Client: Which surface of the target does this binder cover?

Consultant: Mostly a face of beta strands, with loops at its edges. The target is an ACT domain-containing protein from the Parcubacteria group, and the 92-residue minibinder lays its third and fourth helices against it.

Client: Here is the target sequence: MKTINKNISAEKNFPIITVIGEDSKGIVAQISNLLWKKNVNIEEIKQGVIKGRFFMVMAVNLTQANIDFQGLAKELKLLGKKINLDISLYNKEVFTTINNI

And the starting binder: MSEEEKRILELMEELIEKLRELLENVENGGTVSDEEAEEILDMFPEVGPSPDEEEIFEMAIFTLKLAAEMGNREQMIKIIKFLLEMVEALKQ

A model of the two together, with the target as the first chain:
């Protein structure tokens, strides 16, 4: 597992998937299934539900993926529309030590 | 209501007001500075969230900073609304 630190120059770029919307059954499973089909590895997941609202952040690894960043962003947006969630993909270096979230 | 509970409620209302002002600014074409995002993040522990709620709030603030850096107004709005929902839920 890689430590993310926002003040250190990154040697790896882990795109970030964010998910916002109403909580429902199978959100993580549906997103993970898309990622698995594209050979995208999940490096870190954080999620929570507050009063029926779902929020999730995933760091993903595209080094062995069957899809580039732009293609994945498109597929995630289409999935979000299908399951009525806001799913976004960010191509930013995000490094946070466990001590400094 | 105890003095402690009254103080926490006042802090919650202050946080809600700051979030509403931030939302209005973004809706009118503004953005969110890192300093504004950090100020809001620093206020949240004072309202007494659970550790899980605090972690979710921190993730949302991190994402808000990313959205602001990328100029993604629609995402900034959605995240600020989510933050408002969280704090309002804690008041109840």
């Amino acid at each position: 597992m890689k430590t993310i630190n926002k003040n250190i120059s990154a040697e790896k770029n882990f795109p970030i998937i964010t998910v916002i919307g109403e909580d429902s059954k199978g959100i993580v499973a549906q997103i993970s299934n898309l990622l698995w089909k594209k050979n995208v590895n999940i490096e870190e997941i954080k999620q929570g539900v507050i009063k029926g609202r779902f929020f999730m952040v995933m760091a993903v690894n595209l080094t062995q993926a069957n899809i580039d960043f732009q293609g994945l962003a498109k597929e995630l947006k289409l999935l979000g529309k299908k399951i009525n969630l806001d799913i976004s993909l960010y191509n930013k270096e995000v490094f946070t030590t466990i001590n400094n979230i | 209501m105890s003095e402690e509970e009254k103080r926490i409620l006042e802090l919650m209302e202050e946080l809600i007001e700051k979030l509403r002002e931030l939302l209005e600014n973004v809706e009118n074409g503004g953005t969110v500075s890192d300093e504004e995002a950090e100020e809001i993040l620093d206020m949240f522990p004072e309202v007494g969230p659970s550790p899980d709620e605090e972690e979710i709030f921190e993730m949302a603030i991190f994402t808000l900073k990313l959205a602001a850096e990328m100029g993604n107004r629609e995402q900034m709005i959605k995240i600020i609304k989510f933050l408002l929902e969280m704090v309002e839920a804690l008041k109840q």

Consultant: All the structures and outcomes here are computed predictions about the interface, not measurements. Each variant edits the best design so far, and edited residues are always the binder's.

Client: What do D52→E and A89→Q do to the strength of the complex? D52 in helix 3 has no lasting partner, and A89 in helix 4 rests against target K51.

Consultant: They are predicted to strengthen it, and both carry forward. Q89 still meets target K51 and E52 remains free, so the contacts don't explain the gain.

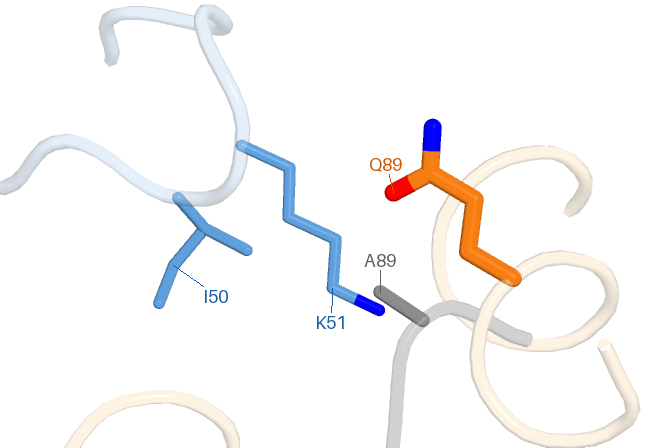
A89→Q beside target I50 and K51, with the old side chain gray, the new one orange and target residues blue. Throughout, dashed lines are the polar contacts of just the one model drawn; some don't hold up in repeat predictions, and the text doesn't count them.

Client: What follows from A60→Y, F62→W and L66→W? In helix 3, A60 touches target F55, F62 target I98, and L66 target Y90 and V94.

Consultant: Decline, predicted to be large, so they are dropped. No reliable binding arrangement emerges. These bulkier rings may not fit between helix and target, though none can be blamed individually.

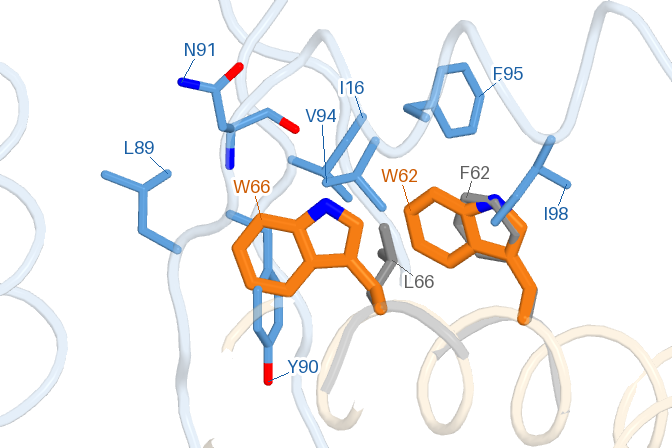
L66→W and F62→W, overlaid on the earlier design's pose, near target Y90, V94 and I98.

Client: Does binding rise after E55→K, Q75→E and K78→R? E55 in helix 3 forms a salt bridge with target K46. In helix 4, Q75 hydrogen-bonds to target T18 and K78 pairs with target D86.

Consultant: No, predicted binding falls, and the edits are discarded. R78 keeps its salt bridge, E75 bonds to target T18 and S88, and K55 bonds to the backbone of target Q47. Replacing the acid beside target K46 with a like charge is the likely cost.

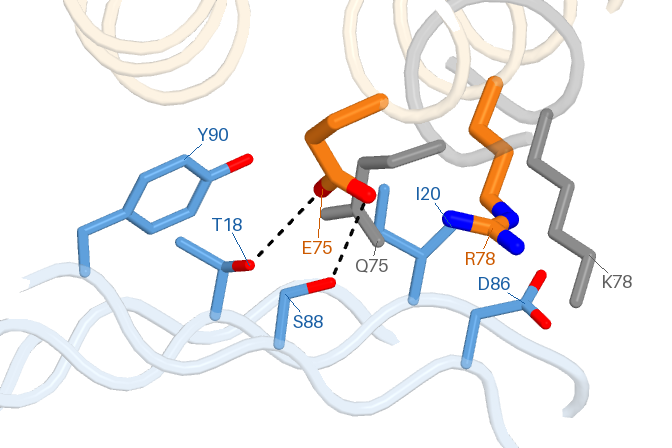
Q75→E and K78→R near target T18, D86, S88 and Y90.

Client: How do A60→S and L66→M affect the complex? The alanine sits on target F55, the leucine on target Y90 and V94.

Consultant: They greatly weaken it in the prediction, and neither stays. The binder cannot be placed with confidence. A hydroxyl may suit the target's phenyl ring poorly, but the methionine could also contribute.

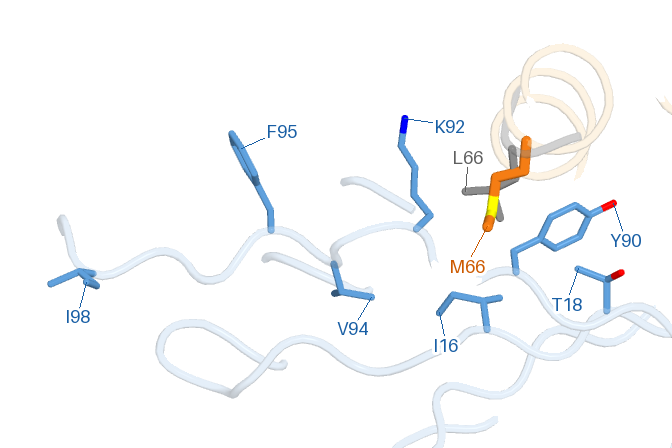
L66→M among target I16, Y90 and V94.

Client: What is the consequence of L66→I alone, at that same contact with target Y90 and V94?

Consultant: A predicted decline, so leucine stays. I66 reaches target Y90 but loses V94. Both side chains are equally large and nonpolar, which suggests that branching nearer the backbone fits less well here.

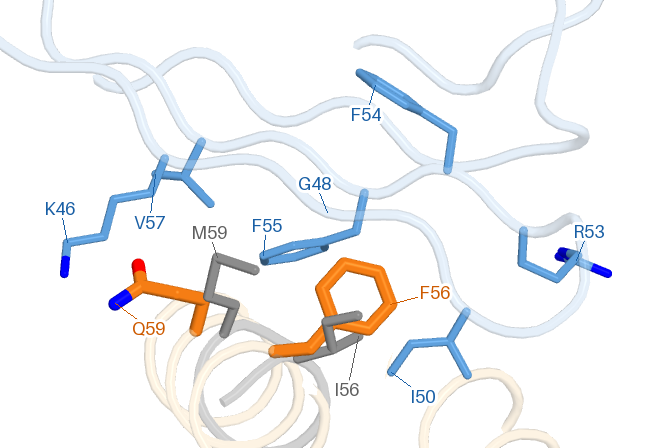
I56→F and M59→Q near target K46, G48, I50 and F55.

Client: What about I56→F, M59→Q and I79→W, made on that same design just before L66→I? In helix 3, I56 covers target G48, V49 and I50, and M59 target K46, Q47, F55 and V57. I79 in helix 4 grazes target I20.

Consultant: Modelled binding falls sharply, and they are set aside. There is no dependable pose to inspect. Crowding by the rings, or a polar amide in a greasy patch, could be responsible.

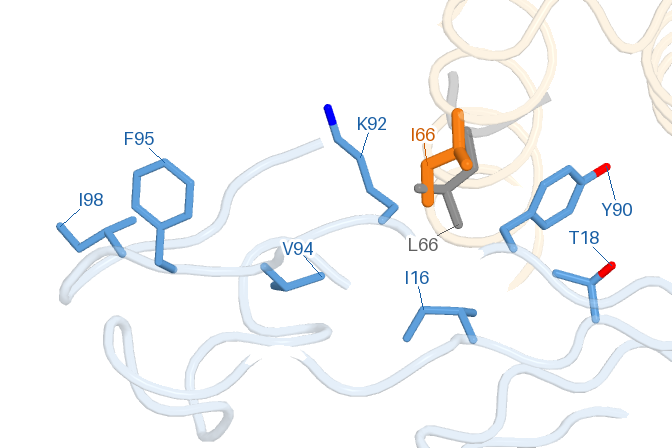
L66→I beside target Y90 and V94.

Client: What do M70→Q and M86→S do to the complex? M70 in helix 3 leans on target Y90, while M86 in helix 4 has no stable contact at this stage.

Consultant: They strengthen the modelled complex, and both are kept. Q70 still lies on target Y90 and adds a hydrogen bond to the backbone of target N91. Binder S86 and L90 now meet target I50. The new bond may help, as may the room left by the smaller serine.

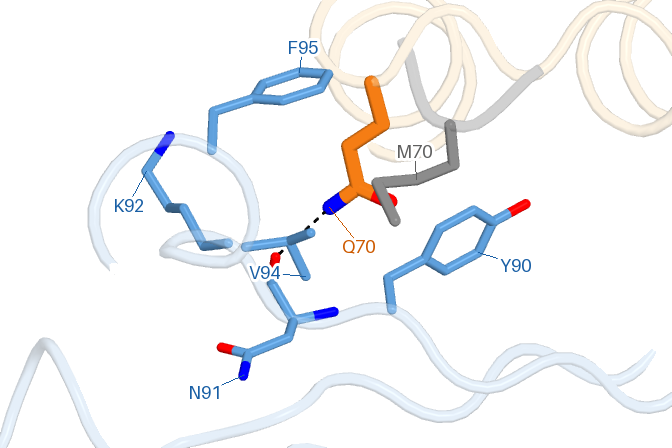
M70→Q next to target Y90 and N91.

Client: How would you sum up L66→A, Q70→S and F82→H? L66 currently touches target I16, Y90 and K92, and Q70 target Y90 and N91. F82 in helix 4 contacts target I20, R53 and F55.

Consultant: No notable predicted change, so the best design so far stands. S70 loses the backbone bond, but H82 makes one to target F54, and binder K65 and E69 reach target I98. Gains and losses may cancel.

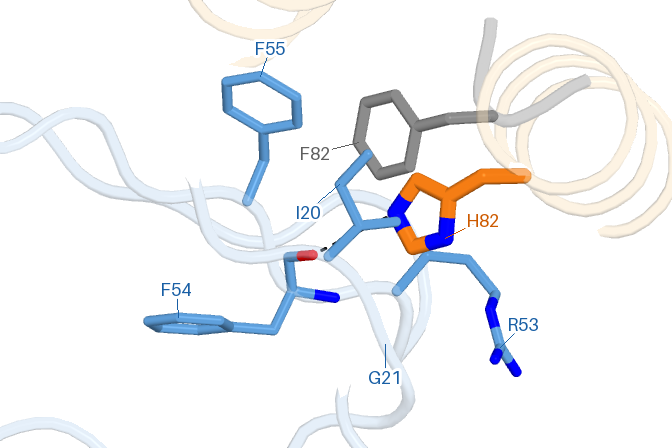
F82→H among target I20, R53, F54 and F55.

Client: Does binding rise with Q89→A, which reverts the residue touching target K51?

Consultant: Yes, predicted binding rises, and alanine is restored. It keeps the same contact, so the reason is unclear, though alanine does favor helices. This hints that the earlier gain came from D52→E.

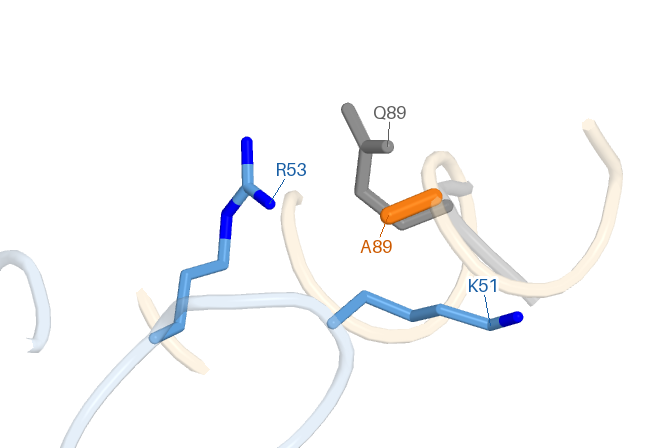
Q89→A near target K51 and R53.

Client: What happens to the complex with T63→L, L66→Y and Q75→Y? T63 in helix 3 meets target F55 and Y90, L66 meets target K92, and Q75 hydrogen-bonds to target T18, S88 and Y90.

Consultant: It is expected to weaken, so none is adopted. Y75 touches target T18 and Y90 without those bonds, L63 loses target Y90, and Y66 shifts to target V94. The added bulk may seat the helices less well.

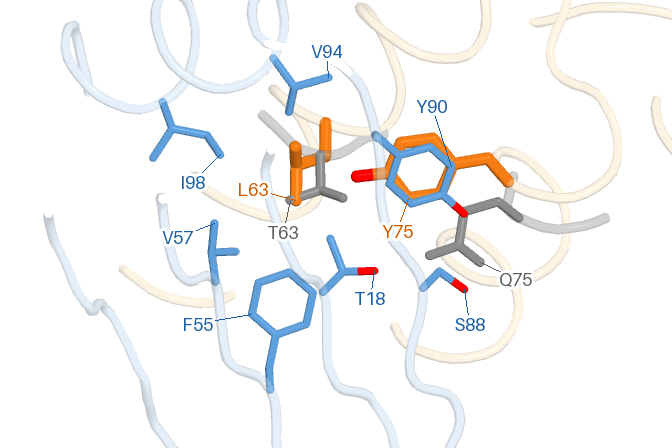
Q75→Y and T63→L facing target T18, F55, S88 and Y90.

Client: And the effect of Q75→E alone, given those bonds to target T18, S88 and Y90?

Consultant: Essentially none is predicted, and glutamine stays. E75 still bonds to target S88 and Y90, so a similar shape seems to suffice. That points to E55→K or K78→R as the problem in the earlier variant containing this edit.

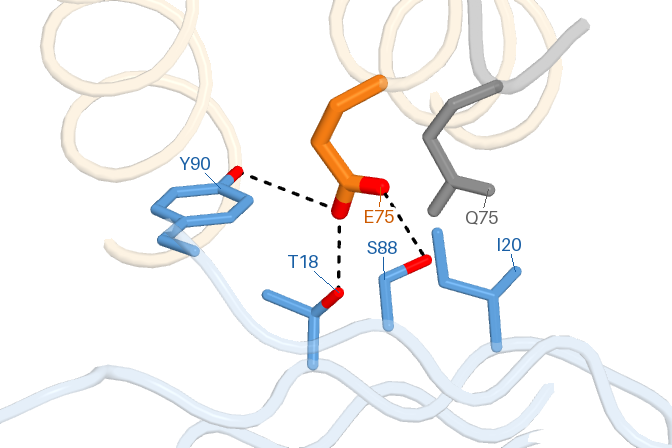
Q75→E beside target T18, S88 and Y90.

Client: Does binding increase after E53→D, I56→V and Q75→P? E53 in helix 3 touches target I50, I56 spans target G48 to I50, and Q75 has those same hydrogen bonds.

Consultant: Yes, computed binding increases, and all three carry forward. D53 and V56 retain target I50. P75 gives up the bonds but rests on target Y90, which binder A67 now touches too. Shorter side chains may allow a snugger fit, though no single edit can take the credit.

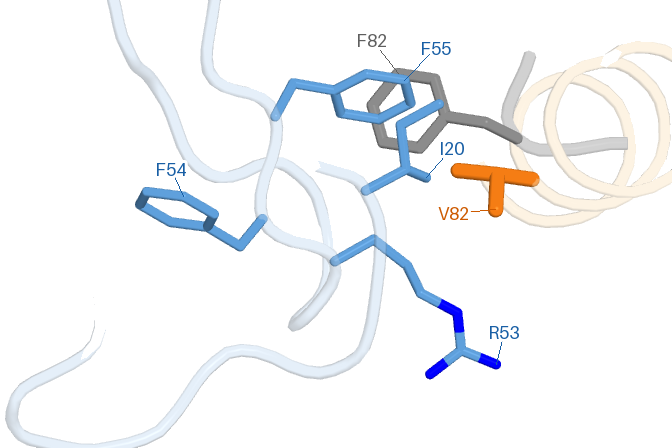
Earlier-design F82→V near target I20, R53 and F55.

Client: Just before that variant come Q70→M and F82→V. What do they do? There, Q70 lies on target Y90, and F82 on target I20, R53 and F55.

Consultant: They weaken the predicted complex and are not retained. M70 keeps target Y90, but V82 loses target I20, and binder T63 loses its contacts with target F55 and Y90. Valine is probably too short to replace the ring.

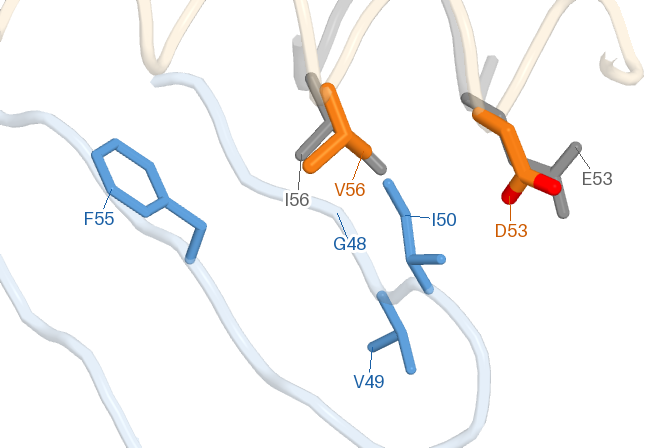
I56→V and E53→D beside target G48, V49 and I50.

Client: What comes of T63→A? The threonine now contacts target T18, F55 and Y90.

Consultant: Improvement, as predicted, and it is kept. A63 touches only target F55, so more contacts are not always better. A small, helix-favoring side chain probably fits here better than a branched one bearing a hydroxyl.

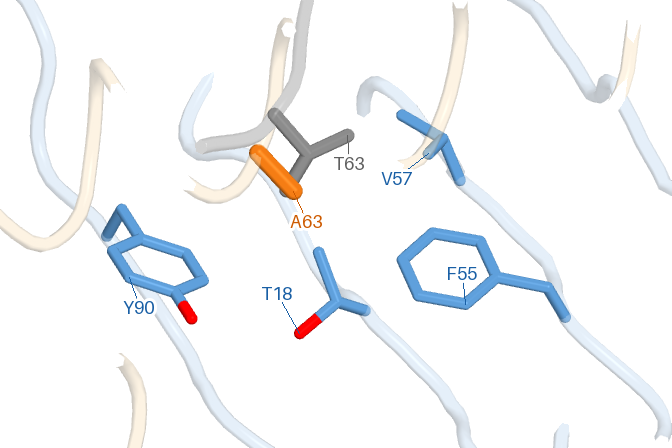
T63→A facing target T18, F55 and Y90.

Client: Does binding rise after R20→K? R20 sits in helix 1, without a steady target partner.

Consultant: No, it is predicted to stay flat, and arginine remains. Lysine finds no partner either, as one might expect of a like-charged swap away from the interface.

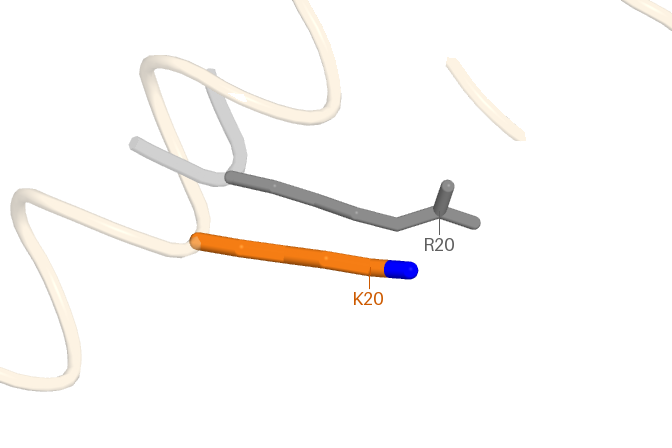
R20→K, with no target residue close enough to draw.

Client: What do K78→P and S86→M do to the complex? K78 forms the salt bridge with target D86, and S86 touches target I50.

Consultant: They severely weaken it in the model, and both are dropped. Each still touches its partner, but the salt bridge disappears, and binder V56, M59 and I79 lose contacts. Proline removes the charge and may distort helix 4, while methionine may crowd its neighbors.

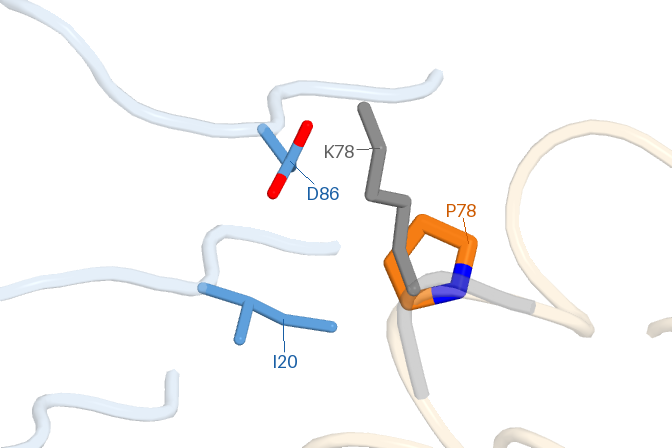
K78→P near target I20 and D86.

Client: What is the verdict on A63→V, F82→L and S86→N? A63 sits on target F55, F82 on target I20, R53 and F55, and S86 on target I50.

Consultant: A steep predicted decline, so none stays. V63 trades target F55 for T18, L82 loses target I20, and N86 only brushes target I50 and K51. Enlarging the small residues while removing the ring probably spoils the fit.

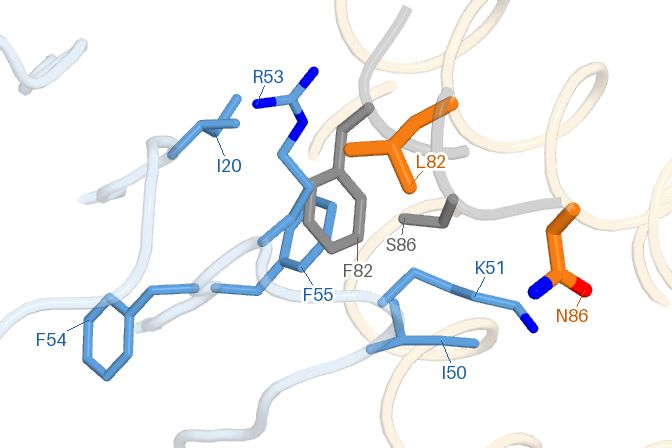
F82→L and S86→N among target I20, I50, R53 and F55.

Client: Does binding go up with I79→L and L90→V? In helix 4, I79 now contacts target F55, and L90 target I50 and K51.

Consultant: No, predicted binding goes down, and they are discarded. L79 adds target I20, but V90 scarcely reaches its partners and binder A63 loses target F55. Those losses may outweigh the new contact.

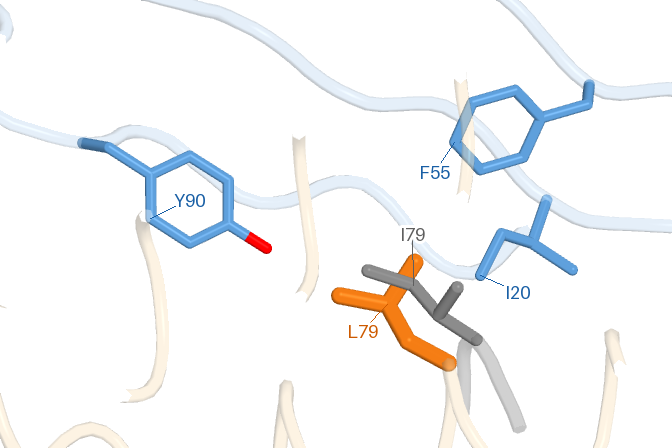
I79→L beside target I20, F55 and Y90.

Client: What do E58→M, E69→R and N72→M do to the complex? The glutamates are in helix 3, N72 is in the following loop, and none holds a target contact.

Consultant: They are predicted to strengthen it, and all are kept. M58 meets target I101, M72 meets target Y90, and R69 just grazes target E93. The methionines plausibly extend the nonpolar contact area, though their effects aren't isolated.

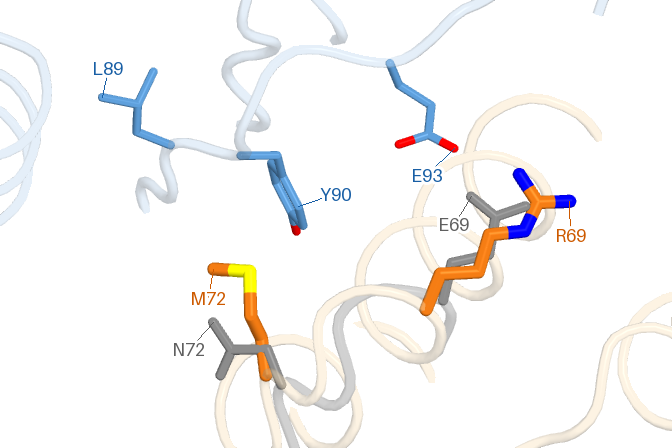
N72→M and E69→R near target L89, Y90 and E93.

Client: Which design is best overall?

Consultant: That one, with a confidently modelled interface and far better predicted binding than the start. It carries D52→E, E53→D, I56→V, E58→M, T63→A, E69→R, M70→Q, N72→M, Q75→P and M86→S.

Its sequence is: MSEEEKRILELMEELIEKLRELLENVENGGTVSDEEAEEILDMFPEVGPSPEDEEVFMMAIFALKLAARQGMREPMIKIIKFLLESVEALKQ

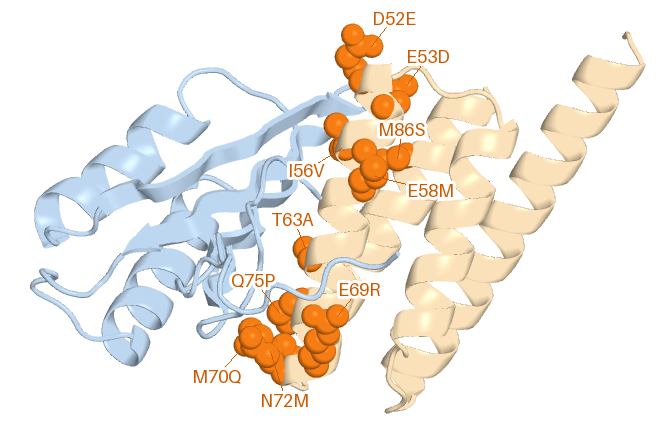
The final complex, with the target pale blue, the binder pale orange and side chains that differ from the start as orange spheres.

Client: So what does this target want from a binder?

Consultant: The predictions favor a close nonpolar fit around target F55, made by binder M59, I79 and the ring of F82, with small alanines at 60 and 63. Target I50 suits compact binder residues at 53, 56 and 86, alongside the longer L90. Binder L66, Q70, M72 and P75 surround target Y90, with Q70 also bonding to the backbone of target N91, and binder M58 extends the patch to target I101. At the rim, binder E55, K78 and E85 pair with the opposite charges of target K46, D86 and R53.

The predictions disfavor isoleucine at binder position 66. They also go against variants that add bulk at 60 or 63, put valine or leucine at 82, or break the salt bridges at 55 or 78, although those lessons come from combined edits and are less certain.